Client: A glutamate on one helix of my target, a PABC domain-containing protein from Bilateria, is ringed by aromatic and basic side chains from my starting nanobody.

The target is: MLAAAPPQEQKQMLGERLFPLIQTMHSNLAGKITGMLLEIDNSELLHMLESPESLRSKVDEAVVVLRAHHAKKEAAQKVGAVATATS

The nanobody is: QVQLVESGGRLVQTGGSLRLSCAASGDIPSIDLMGWFRQAPGKEREFVAAIEWDGDRTYYADSVAGRFTISRDNAKNTVALQMNSLKPEDTAIYYCAAYEILGEFNPTRYWGQGTQVTVSS

The predicted pose of the binder on its target:
Amino acid sequence: MLAAAPPQEQKQMLGERLFPLIQTMHSNLAGKITGMLLEIDNSELLHMLESPESLRSKVDEAVVVLRAHHAKKEAAQKVGAVATATS
Amino acid sequence: QVQLVESGGRLVQTGGSLRLSCAASGDIPSIDLMGWFRQAPGKEREFVAAIEWDGDRTYYADSVAGRFTISRDNAKNTVALQMNSLKPEDTAIYYCAAYEILGEFNPTRYWGQGTQVTVSS
């Protein structure tokens, strides 16, 4: 029973169920998106497993945050690598 | 520490257009991303659109892609949502959101109070 498992096992069980659903939406990012979504309370995660609309909205938001974070990180690395000369 | 104030919501006819605006104040340099969500009666709040604050990349939910356009004006600390070809299913309270993204997980998210958009048939 999910509720009887330690919290870490609960997250792993939910992640194993979420990952294939998320993979149908974003094949290359599914692992990262799943990890981001596992920060959500387990009761809400169970709802997302049963509601495609709820899952899609959370996945859309997660993708946006992930891509914005990656862009911010790349911008910081380019500033540090000042190989592009200023005119 | 970021405050958001939406404006522009009103009643419009099906097929009409509407422009929403959101003004940000407070800790503006901390904002990495701004966007819009909406909540229709009896439904959960859902993602609509987002724009990177210091870049030009935009994102749209499939249900609004091609009809809605998000834009920003950093001089005025505003983000706007141009909504065209409006349908009754676009009826919702629209919420502005801002994100402080310090890592991949658990970004700090700020919400506005919402603005009502009603699309009549």

Consultant: That is the target's E61, numbering each chain sequentially rather than by an antibody scheme. The binder's CDR loops and framework both reach this mostly helical site. All structures and outcomes here are computed, not measured. Each candidate is compared with the template, the best design so far.

Client: Take R57S+P107Y. Binder R57 in CDR2 grazes target R67, and P107 in CDR3 rests on target V65. How does this candidate fare?

Consultant: It is predicted to fare better and becomes the template. S57 has no steady contact, while Y107 stays on V65. Removing a positive charge near R67 may help, as may a broader ring against the valine, but the swaps' effects can't be separated.

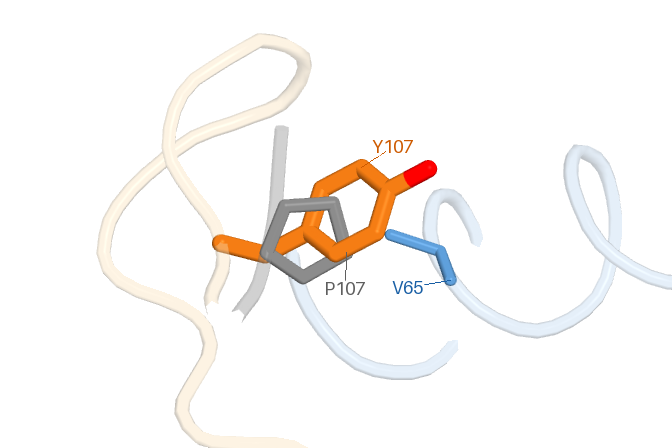
P107Y beside target V65, with the old side chain gray, the new one orange and target residues blue. Here and below, any dashes link polar atoms that lie close in one sampled model; a bond that most other predictions lack is treated as absent in the text.

Client: Is G103S an upgrade? That CDR3 glycine only brushes target H69.

Consultant: Yes, a predicted upgrade, and it carries forward. Serine also just brushes H69, but neighbouring binder E104 gains a hydrogen bond to H69 and packing against target M36. Replacing flexible glycine may steady the loop.

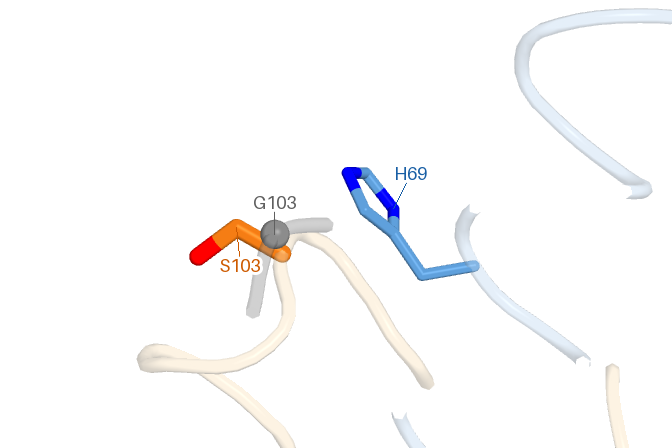
G103S beside target H69.

Client: Does A50L+L102S give better affinity? A50 in CDR2 sits against target V64, and L102 in CDR3 skims target H69.

Consultant: No, far poorer predicted affinity. The new residues keep those contacts, but binder F47 loses V64, binder E52 loses target A68, and binder E44 comes close to the target's own E44, a like charge. Leucine may crowd V64, though L102S could also be responsible.

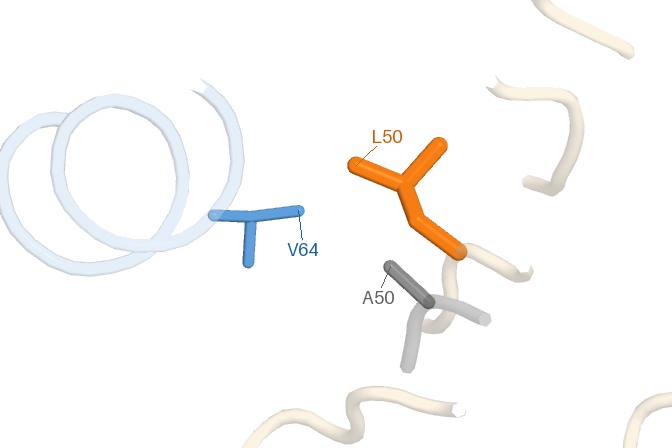
A50L beside target V64.

Client: Will F105A let the binder engage more strongly? This CDR3 ring lies on target G35 and M36.

Consultant: No, less strongly in the model. Alanine makes no steady contact, and distant interactions go too, including binder D62's salt bridge to target R56. Glycine leaves room on a helix surface that a methyl group probably cannot fill.

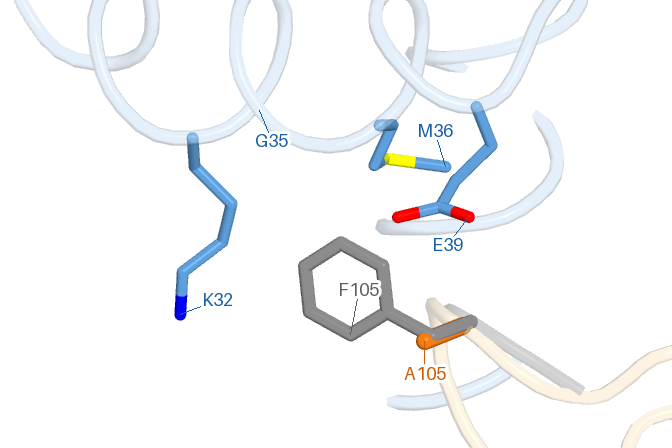
F105A with target K32, G35, M36 and E39.

Client: Verdict on M34V, at a CDR1 position with no stable target contact?

Consultant: Beneficial, by prediction, so it joins the template. Valine makes no contact either. Binder T58 gains a backbone hydrogen bond to target R67, while binder Y59 stops packing there. The effect looks indirect, perhaps a change in how the nanobody supports its loops.

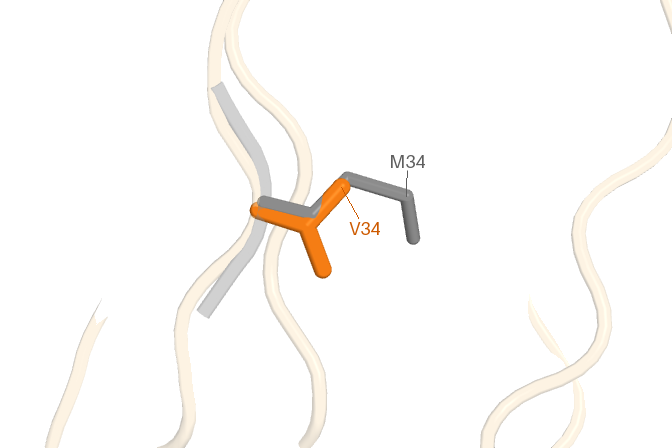
M34V, with no target residue close enough to draw.

Client: Is P29F+E52R a stronger binder? P29 in CDR1 is clear of the target, and E52 in CDR2 leans on target A68.

Consultant: No, it is predicted to be weaker. F29 stays clear, R52 reaches target A71 instead, and binder E44 loses its hydrogen bonds to target H47 and S54. Arginine may be unwelcome near the target's R67 and K72, or losing proline may loosen CDR1.

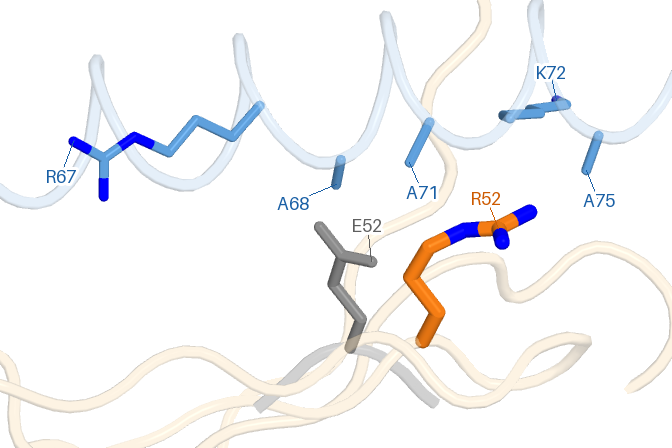
E52R with target R67, A68, A71 and K72.

Client: How does S103T compare, given the serine's glancing contact with target H69?

Consultant: It fares about equally in the prediction, so serine stays. Threonine packs against H69, but the closer contact brings no clear gain. Either small hydroxyl side chain seems to suit this spot.

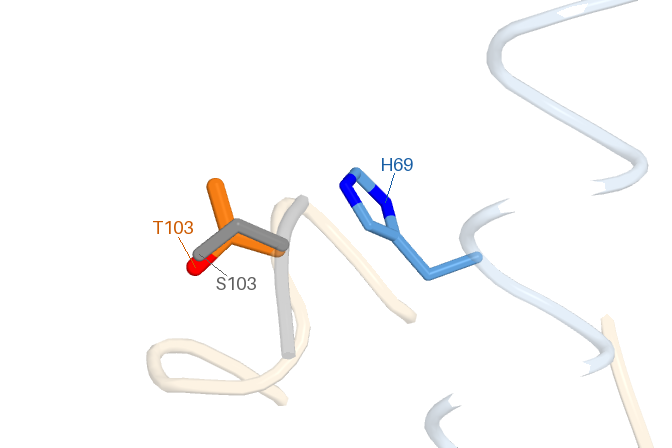
S103T beside target H69.

Client: Is S57K+I101V an upgrade? S57 lightly touches target R67 in this template. I101 in CDR3 packs against target V65 and H69, and its backbone hydrogen-bonds to target K72.

Consultant: No, a large predicted downgrade. K57 has no steady contact. V101 keeps H69 and the backbone bond but trades V65 for A68. The pose shifts, taking binder L33 off target V64 and V65, and binder F37 off target E61. The shorter side chain may seat poorly, or the restored positive charge may hurt.

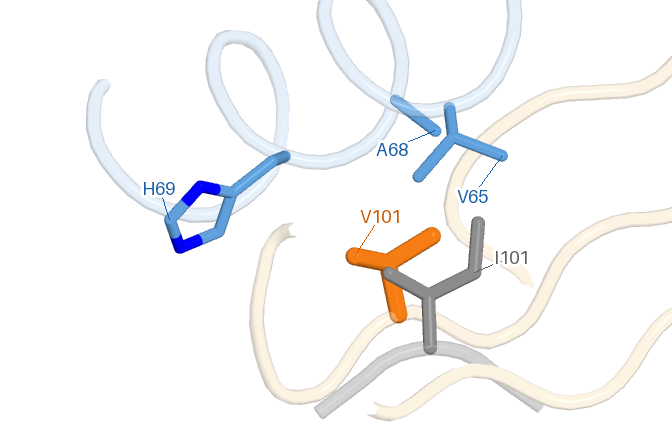
I101V with target V65, A68 and H69.

Client: Does E104Y improve affinity? This CDR3 glutamate forms a salt bridge with target K32 and packs against it, M36 and L66.

Consultant: No, computed affinity is about equal, and the template stands. Tyrosine keeps the packing without the salt bridge. Either the ring compensates or the charge contributes little.

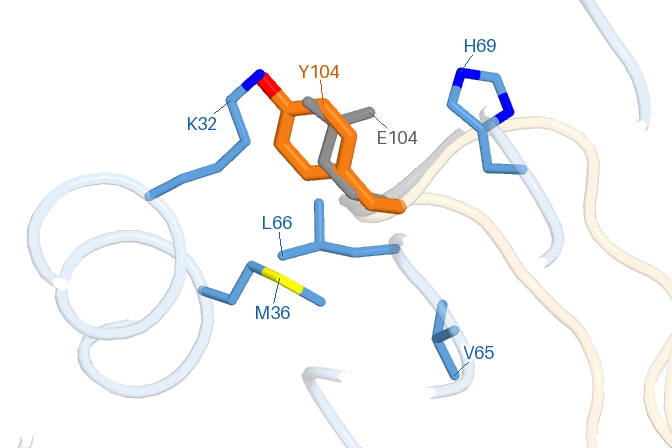
E104Y with target K32, M36 and L66.

Client: Will Y99H strengthen engagement? Y99 in CDR3 hydrogen-bonds to target E61 and presses against both E61 and V65.

Consultant: No, modelled engagement is far weaker. Histidine keeps the hydrogen bond but loses the packing, and binder A50 comes off target V64. A hydrogen bond alone seems insufficient without tyrosine's larger ring.

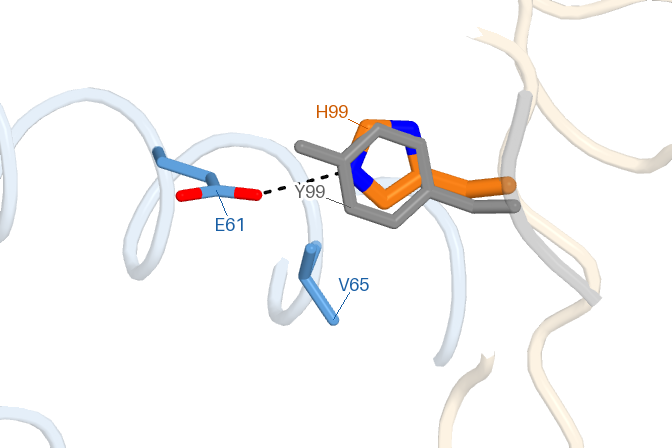
Y99H with target E61 and V65.

Client: Verdict on D54R? That CDR2 aspartate has no lasting contact with the target.

Consultant: Neutral in the prediction, and not kept. Arginine finds no partner either, and binder T58 loses its backbone bond to target R67 at no evident cost. The position is probably too remote for its charge to matter much.

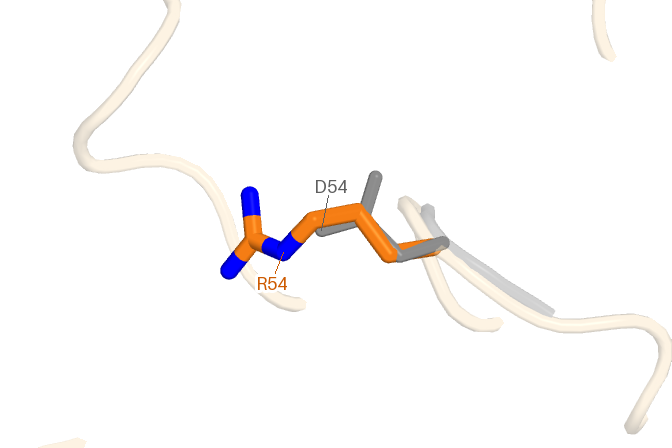
D54R, with no target residue close enough to draw.

Client: Is D32Q+I101M stronger? D32 in CDR1 packs against target K72 and forms a salt bridge with it. I101 contacts target V65, H69 and K72.

Consultant: No, it is expected to be far weaker. Q32 still touches K72, but without charge there is no salt bridge. M101 lies on V65 and A68, giving up H69 and the backbone bond to K72. Loosening the hold on that lysine is a plausible cause, though neither swap is isolated.

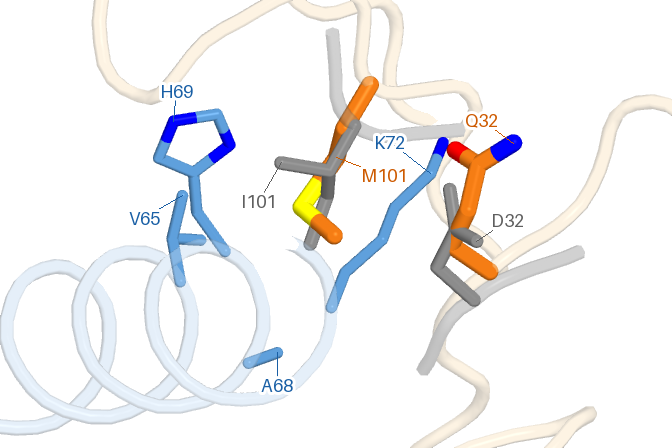
D32Q+I101M with target V65, A68, H69 and K72.

Client: How does L102P+F105Y fare? L102 skims target H69, and F105 covers target G35 and M36.

Consultant: Far worse, by prediction. P102 grazes H69 and K72, and Y105 keeps M36 but loses G35. Binder L33 and A50 also come off target V65 and V64, respectively. Proline may distort CDR3, or the added hydroxyl may fit poorly.

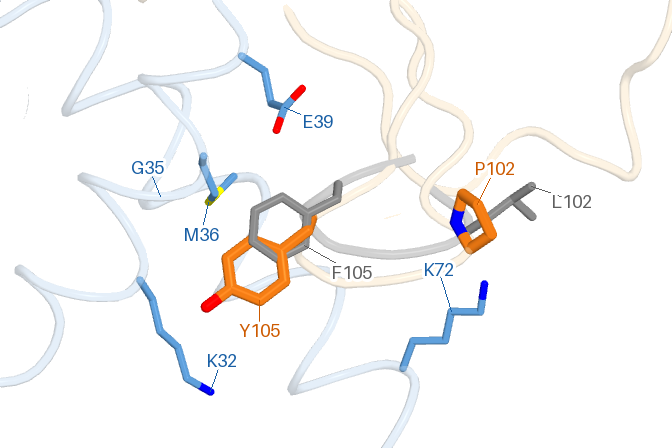
L102P+F105Y with target G35, M36 and K72.

Client: Is L102P+T108I an upgrade? That changes the same leucine near target H69, plus a CDR3 threonine with no steady contact.

Consultant: No, a steep predicted downgrade. P102 again grazes H69 and K72, I108 stays off the target, and binder L33 again loses target V65. Proline is common to both candidates, so its backbone restriction is the natural suspect, although it never appears alone.

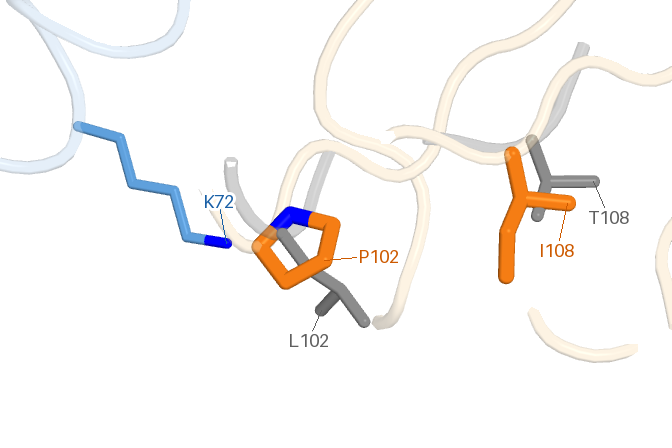
L102P+T108I beside target K72.

Client: Does F105I, replacing the ring over target G35 and M36, give better affinity?

Consultant: No, about equal predicted affinity, so phenylalanine remains. Isoleucine packs against target M36 and E39. Taken with the alanine result, this suggests the site needs hydrophobic bulk but not necessarily a ring.

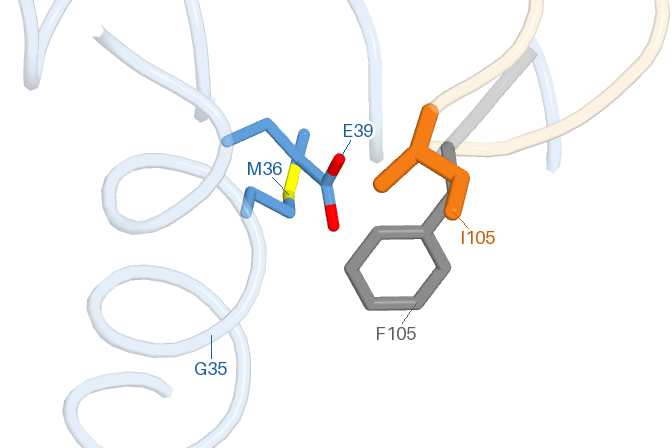
F105I with target G35, M36 and E39.

Client: Will Y99M engage more strongly than the tyrosine spanning target E61 and V65?

Consultant: No, far less strongly in the model. Methionine loses E61 and scarcely reaches V65, while binder A50 and E52 lose target V64 and A68, respectively. A flexible hydrophobic chain apparently replaces neither the flat ring nor its hydroxyl.

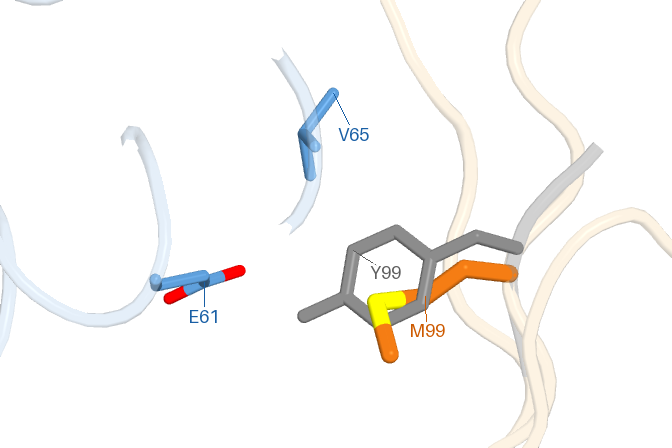
Y99M with target E61 and V65.

Client: Verdict on Y99N, again replacing the tyrosine that bonds to target E61?

Consultant: Severely detrimental, by prediction. The pose is too uncertain for contacts to be read. Asparagine can donate a hydrogen bond but is much shorter, which fits the idea that this position needs reach, packing and a donor together.

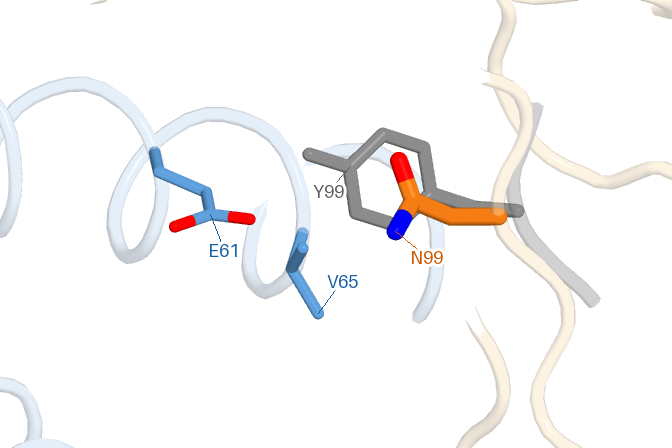
Y99N laid onto the template's pose, with target E61 and V65.

Client: Is I28T stronger? That CDR1 isoleucine has no stable target contact.

Consultant: No, it is predicted to be equivalent, and the template is unchanged. Threonine also stays off the target, which probably explains why the added polarity matters little.

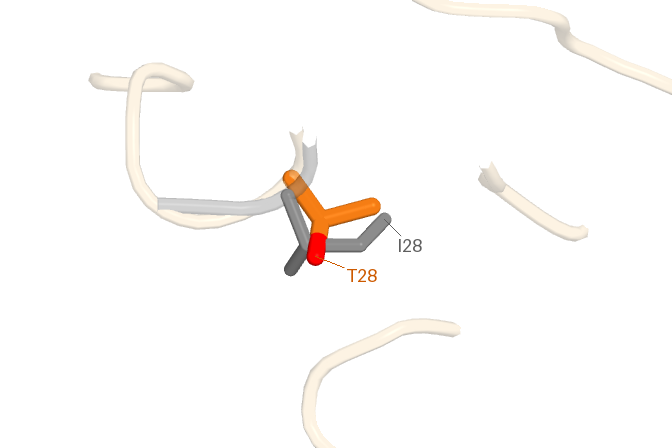
I28T, with no target residue close enough to draw.

Client: Which design comes out best overall?

Consultant: The one carrying M34V+R57S+G103S+P107Y. It is predicted to bind far better than the start, with a confidently modelled interface.

Its sequence is: QVQLVESGGRLVQTGGSLRLSCAASGDIPSIDLVGWFRQAPGKEREFVAAIEWDGDSTYYADSVAGRFTISRDNAKNTVALQMNSLKPEDTAIYYCAAYEILSEFNYTRYWGQGTQVTVSS

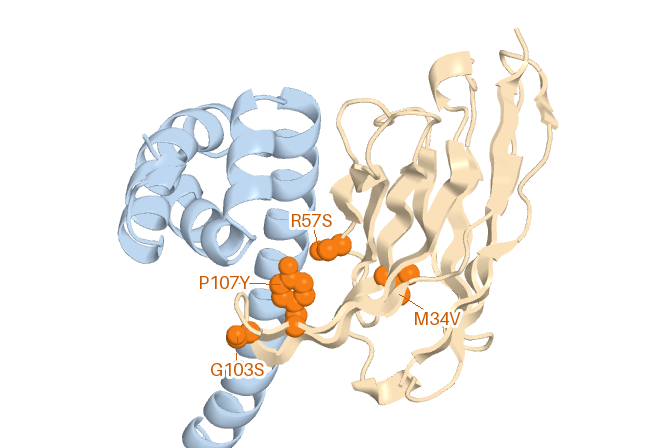
The final complex, with the target pale blue, the binder pale orange and side chains that differ from the start as orange spheres.

Client: So what does this target want from a binder?

Consultant: The predictions favor covering the hydrophobic patch at target V64, V65 and A68 while pairing the charges around it. The clearest preference is binder Y99, whose ring packs on target V65 and whose hydroxyl suits target E61, alongside binder F37 and R109. Binder L33, F47, A50, Y59 and Y107 also cover the patch. Binder 105 needs a sizeable hydrophobic side chain against target M36, 103 accepts serine or threonine, and 104 takes glutamate or tyrosine. Valine is preferred to methionine at binder 34, despite making no contact.

At the edges, the best model pairs binder D32, K43 and D62 with target K72, E53 and R56, respectively. The predictions argue against histidine, methionine or asparagine at binder 99 and alanine at 105. More tentatively, since these come from paired swaps, they favor keeping binder D32, I101 and a small residue at 50, and avoiding proline at 102 or positive charges at 52 and 57.